Engineer: We have a nanobody against an ArnR1-like winged helix-turn-helix domain-containing protein, with each chain numbered sequentially.

Target: MKRKRSRTDIIHDMLRCILEKNNRIKPTHLMYKSNLSHSQMNLYLEELLKMGLIGKIAEKGKTLIMTTTKGTDFYRQYSQMREFEKTFGLE

Starting binder: QVQLQESGGGLVQAGGSLRLSCVASGRISSNSIMVWFRQAPGKERKFVAAILNGIIKYAESVKGRFTISRDNAKNTVHLQMNSLKPEDTAVYYCHSINFALKEEYWGKGTQVTVSS

In silico complex, binder last:
């Protein structure tokens, strides 16, 4: 049985999805890839913007989501800590 | 070749406090995880705390009593230990690990003894 994602796990998943889409992803695609409801997407997107982990890009009348340098660094650091937890059985 | 040196151990009465320090002799990536482990006599080495920038984890047995911190400019990590108990008696080891760089270092340990 799969455990419910923590707040930080969701943030990490969102950052991963953005980076996997060449650091440019539509908001609706991010919601789908991150397995979020519309209400969750609105809340987490706003939080990530406030934390400075993501930014918005205007392209041809469309809004795309990207990570900032801070967001990319957070993703890499969290990935390291998760690997540590798995290696030492701390999950 | 990086060497880790712990200091700040010693004998303290239960309820007391100690501050451990760990200084690295060479370059350690800011993306390396700095960790404290401890080993009581006859027991396996156990996780105490880990830090990677703003990401901090504690063993349940030390939450609220111990605080890990890191000063990248001084190449140092600390463990502030408050409300010490006899069961905290152990050799405390500083550890550095980076999975991306495949780097791992251990200190020699510092003894902490908590008397009742």

How does it sit?

Analyst: All structures and binding effects here come from computation, not measurement. The binder lies along a helical stretch of the target. Binder Ile33, Val35, Phe37, Phe47, Ala50, Ile97 and Phe99 surround target Phe84. In CDR2, Leu52, Asn53 and Ile55 meet target Gln77, and Lys57 forms a salt bridge with target Glu85. The parent is always the best design so far.

Engineer: Binder Asn98, in CDR3, only grazes target Gln80. Tell me what N98L does to affinity.

Analyst: It lowers predicted affinity. No reliable pose emerges, so the cause is unclear.

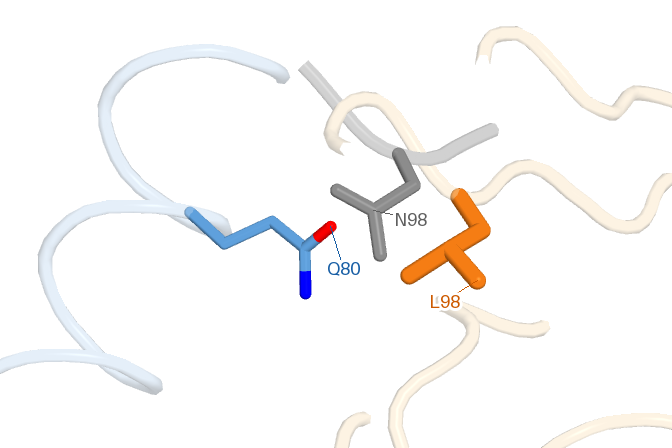
N98L near target Gln80, with the old side chain gray, the new one orange and target residues blue. Only one of the repeated predictions is pictured each time, with dashes for its possible hydrogen bonds; the description keeps to bonds found in a majority of the models.

Engineer: Neighboring Phe99 packs against target Gln80, Glu83, Phe84 and Thr87, and its backbone hydrogen-bonds to Gln80. Say whether F99M hurts or helps.

Analyst: Neither, in the prediction. Methionine loses only Thr87, suggesting that another large hydrophobic side chain can serve here.

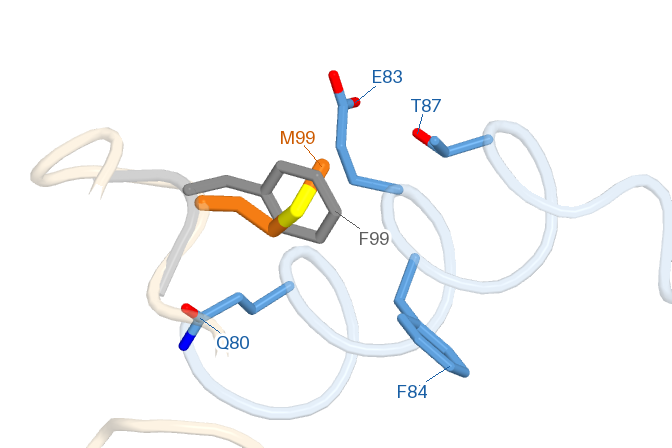
F99M with target Gln80, Glu83, Phe84 and Thr87.

Engineer: Asn31, in CDR1, has a backbone hydrogen bond to target Gln80. Can you tell me how binding shifts, if at all, with N31Q plus F99Y at the position we just discussed?

Analyst: Predicted binding hardly shifts. Gln31 adds packing and a hydrogen bond to target Gln77, while Tyr99 loses Thr87. The effects may cancel, or both be small.

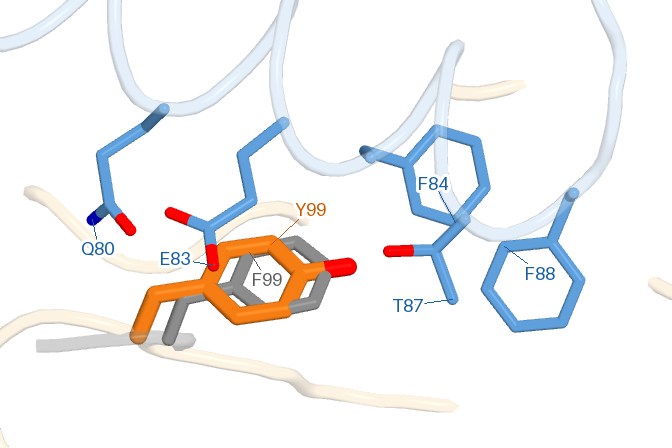
F99Y with target Gln80, Glu83, Phe84, Thr87 and Phe88.

Engineer: Ala100, in CDR3, brushes target Gln80. With A100S, would the complex be more or less stable?

Analyst: About equally stable, as modelled. Serine stays just as peripheral, its hydroxyl finding no steady partner on the target.

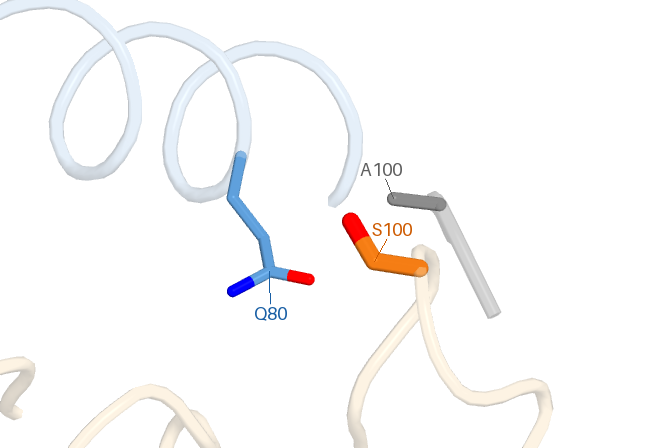
A100S near target Gln80.

Engineer: Ile55, in CDR2, rests on target Gln77, Tyr78 and Met81. How does I55F change affinity?

Analyst: Predicted affinity rises greatly, and this variant becomes the parent. Phenylalanine keeps those contacts and reaches target Phe74, probably because its ring covers more of this aromatic patch. Binder Lys57 also gains packing on target Leu90 and a hydrogen bond to its backbone.

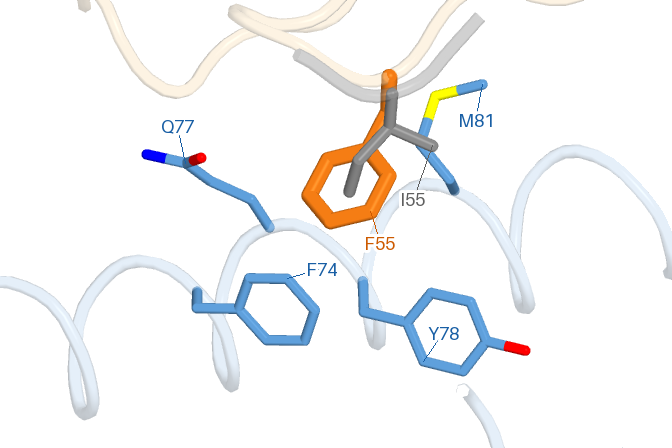
I55F with target Phe74, Gln77, Tyr78 and Met81.

Engineer: Ile33, in CDR1, contacts target Gln80, Met81 and Phe84, while Ala100 skims Gln80. Does I33V with A100G reduce affinity?

Analyst: No, computed affinity seems steady, so the parent stays. Valine preserves those contacts, and Gly100 remains marginal. Neither lost methyl group appears to matter much.

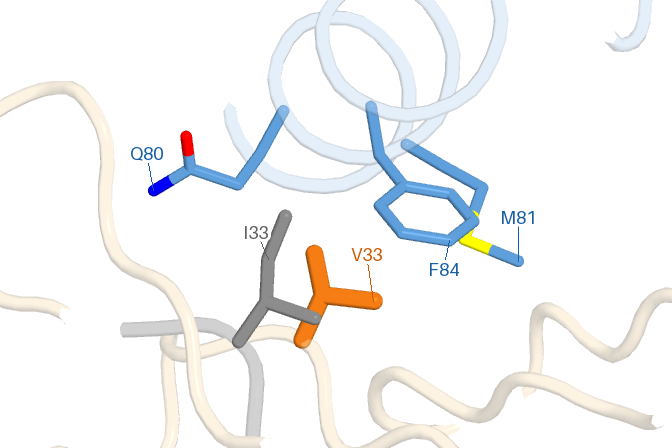
I33V with target Gln80, Met81 and Phe84.

Engineer: Gly54, in CDR2, has no lasting target contact. Tell me what G54I does.

Analyst: It raises predicted affinity and is carried forward. Isoleucine packs against target Phe74, likely extending the hydrophobic cover that binder Phe55 provides.

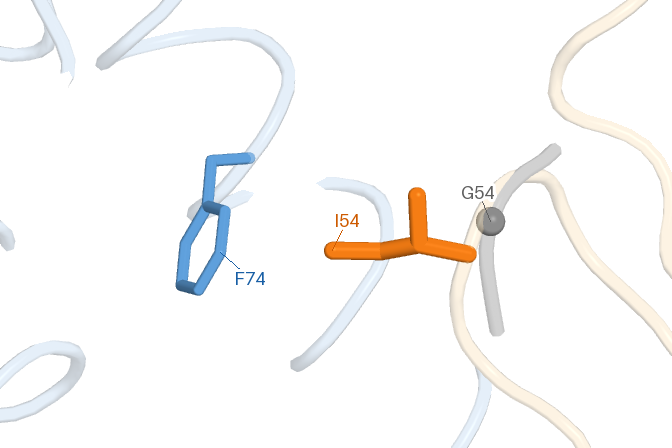
G54I with target Phe74.

Engineer: Asn31 now hydrogen-bonds to target Gln77 and, through its backbone, Gln80. Asn53 packs against and hydrogen-bonds to Gln77. Say whether N31D with N53G hurts or helps.

Analyst: The pair helps predicted binding, and both join the parent. Asp31 keeps the Gln77 bond, loses the Gln80 one and forms a salt bridge with target Arg76. Gly53 scarcely reaches Gln77. Charge pairing is a plausible reason, but neither mutation can be credited alone.

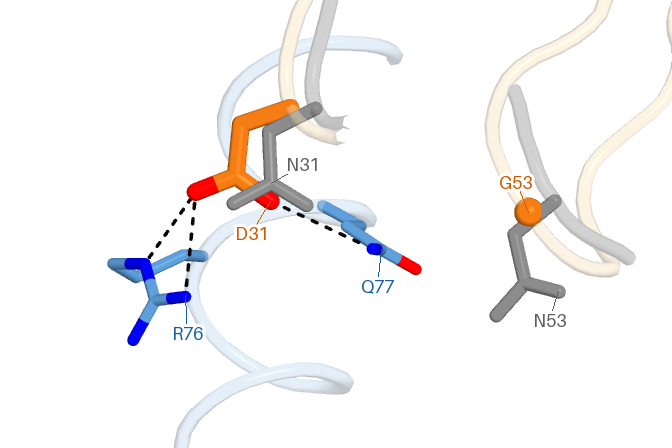
N31D and N53G with target Arg76 and Gln77.

Engineer: Leu52, in CDR2, lies against target Gln77, Gln80 and Met81, and Ala100 is still on the fringe of Gln80. How does binding shift, if at all, with L52R and A100E?

Analyst: Predicted binding drops sharply, leaving no dependable pose. A long, charged arginine may fit badly in that packed site, but the glutamate could also be responsible.

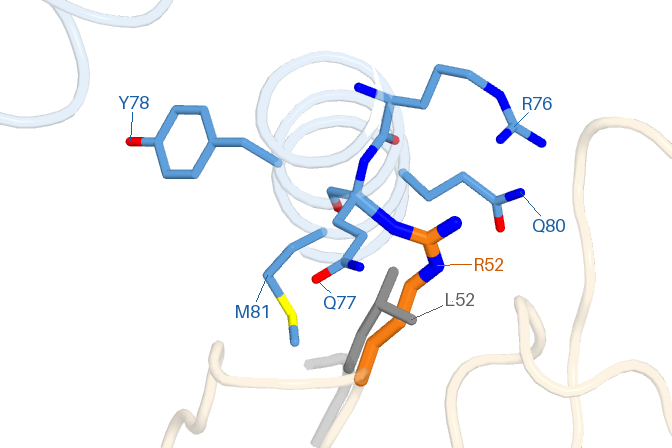
L52R with target Arg76, Gln77, Tyr78, Gln80 and Met81.

Engineer: Asp31 pairs with target Arg76 and hydrogen-bonds to Gln77. If D31P went in, would the complex be more or less stable?

Analyst: Less stable, by prediction. Proline loses both interactions and only brushes target Gln77 and Gln80. That suggests the polar contacts matter, though proline could also constrain the loop.

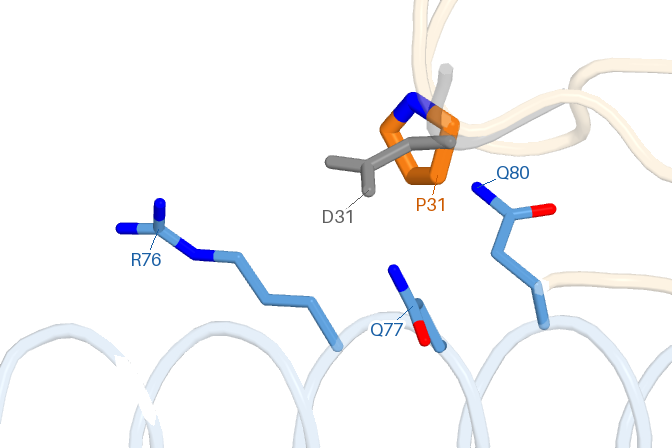
D31P with target Arg76, Gln77 and Gln80.

Engineer: Ser30, in CDR1, makes glancing contact with target Gln77. How does S30K change affinity?

Analyst: It probably leaves it unchanged, going by the prediction. Lysine forms a salt bridge with target Asp73 but sits near the positive Arg76, so attraction and repulsion may offset each other.

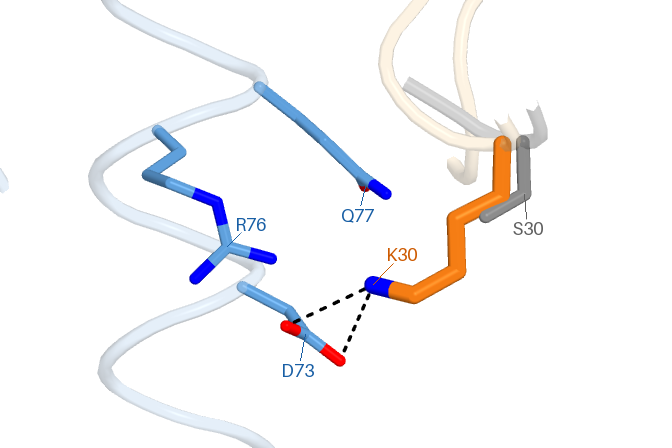
S30K with target Asp73, Arg76 and Gln77.

Engineer: Ile33 still meets target Gln80, Met81 and Phe84, and Asn98 now hydrogen-bonds to Gln80. Does I33V with N98G reduce affinity?

Analyst: No, predicted affinity holds, and the parent is unchanged. Val33 loses Met81, while Gly98 bonds to Gln80 through its backbone. Binder Phe99 lets go of Gln80 and Phe37 of Phe84, but binder Ile97 gains target Phe84 and Phe88, and Leu101 gains Glu83. These exchanges apparently balance.

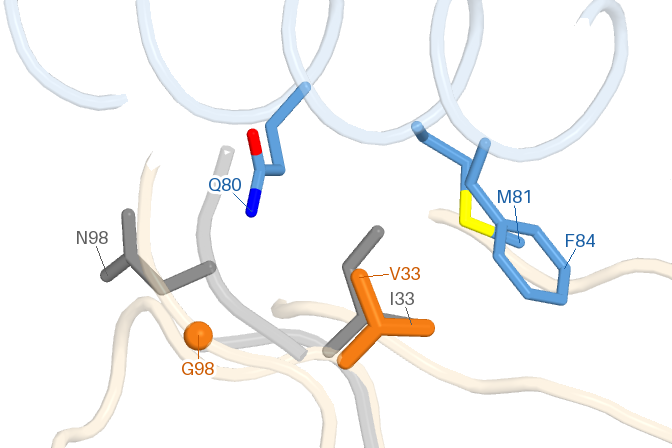
I33V and N98G with target Gln80, Met81 and Phe84.

Engineer: Starting from those same Ile33 contacts, tell me what I33V does alone.

Analyst: It leaves computed affinity about the same. Valine retains its target partners, while binder Ala50 replaces Leu52 against Met81. Either branched hydrophobic residue seems adequate.

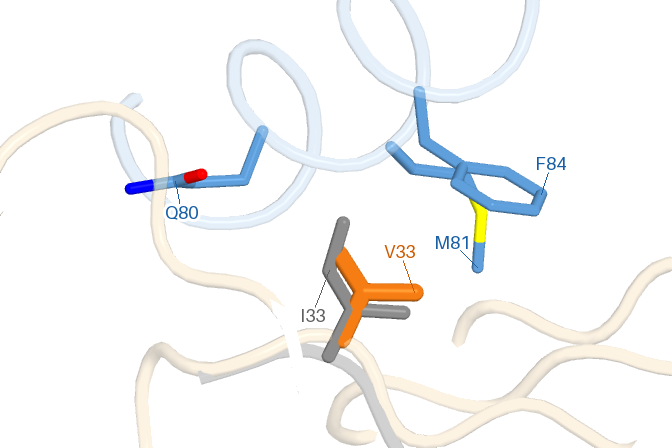
I33V with target Gln80, Met81 and Phe84.

Engineer: Phe55 covers target Phe74, Gln77, Tyr78 and Met81. Say whether F55T hurts or helps.

Analyst: It hurts predicted binding badly. Threonine keeps only Met81, and binder Lys57 loses its hold on target Leu90. A small polar side chain presumably cannot span the aromatic patch.

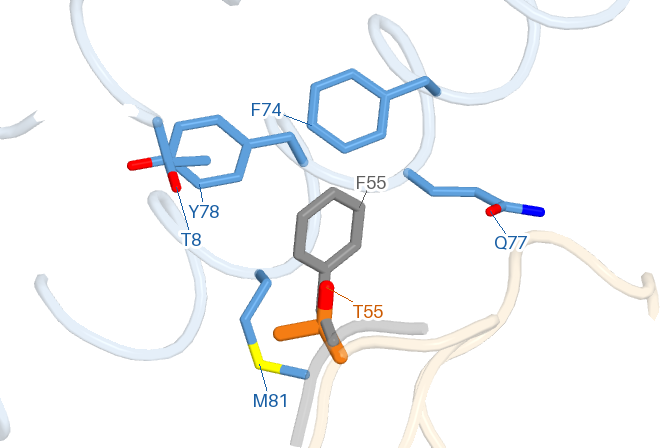
F55T with target Thr8, Phe74, Gln77, Tyr78 and Met81.

Engineer: Back to Leu52, against target Gln77, Gln80 and Met81. Can you tell me whether binding shifts with L52V?

Analyst: It shifts upward in the prediction, giving a new parent. Valine keeps Gln77 and Met81 but drops Gln80. Binder Ala50 and Lys57 gain packing on Met81 as Ile33 loses it, and Asp31 packs against target Arg76. The shorter side chain may let its neighbors settle better.

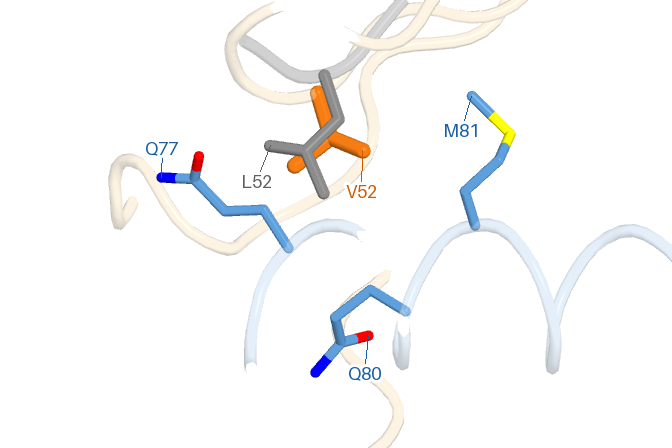
L52V with target Gln77, Gln80 and Met81.

Engineer: Ile33 now rests on target Gln80 and Phe84. With I33N, would the complex be more or less stable?

Analyst: Much less stable, as predicted, and no trustworthy pose remains. Since valine is tolerated, the likely problem is a polar amide against the Phe84 ring.

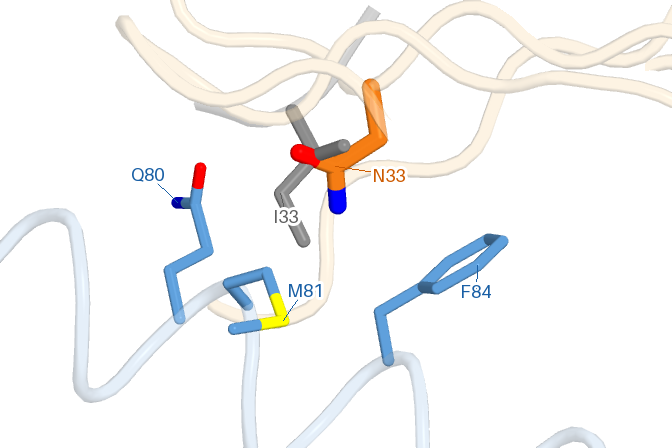
I33N with target Gln80, Met81 and Phe84.

Engineer: Ile97, in CDR3, now only skims target Gln80 and Phe84. How does I97V change affinity?

Analyst: Expected affinity is about unchanged, so the parent stands. Valine makes the same faint contacts, leaving little to gain or lose. Binder Asp31 also comes near the like-charged target Asp73, with no evident net cost.

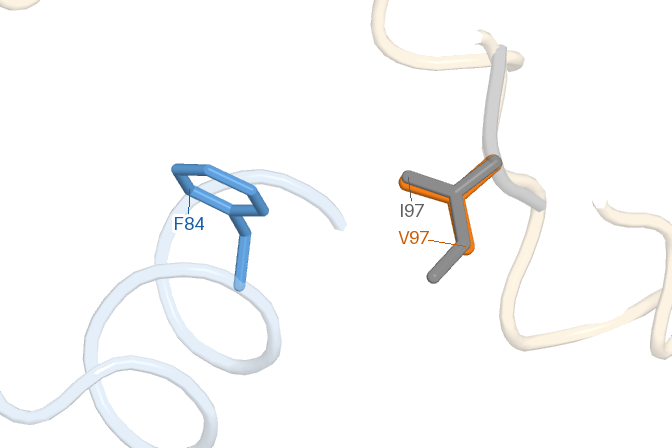
I97V near target Phe84.

Engineer: Which design is best overall?

Analyst: The one carrying N31D, L52V, N53G, G54I and I55F. Its modelled interface is confident, and its predicted binding is far better than the starting design's.

Final binder: QVQLQESGGGLVQAGGSLRLSCVASGRISSDSIMVWFRQAPGKERKFVAAIVGIFIKYAESVKGRFTISRDNAKNTVHLQMNSLKPEDTAVYYCHSINFALKEEYWGKGTQVTVSS

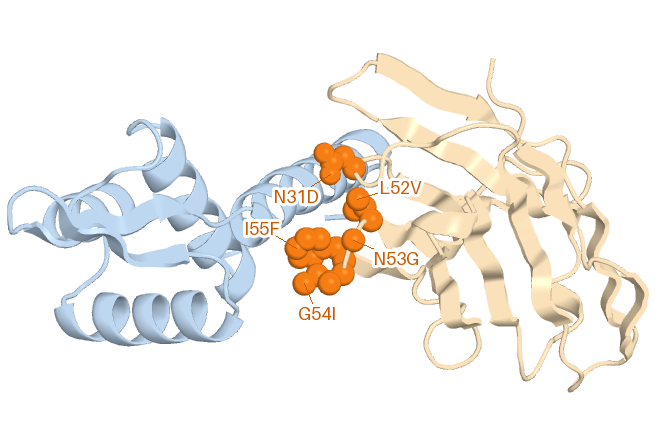
The final complex, with the target pale blue, the binder pale orange and side chains that differ from the start as orange spheres.

Engineer: So what does this target want from a binder?

Analyst: The predictions favor hydrophobic cover over two patches. Target Phe74 and Tyr78 suit an aromatic ring at binder position 55, with isoleucine at 54 also covering Phe74. Target Phe84 is enclosed by binder Ile33, Val35, Phe37, Phe47, Ala50 and Phe99. Position 33 accepts isoleucine or valine, and 99 seems to tolerate other large side chains. Between the patches, compact valine beats leucine at 52.

Charge pairs flank them: binder Asp31, which arrives together with Gly53, meets target Arg76, and binder Lys57 meets target Glu85. The predictions argue against threonine at 55, asparagine at 33, proline at 31, leucine at 98, and arginine at 52 combined with glutamate at 100. Small substitutions at binder positions 97 and 100, or lysine at 30, offer no clear predicted gain.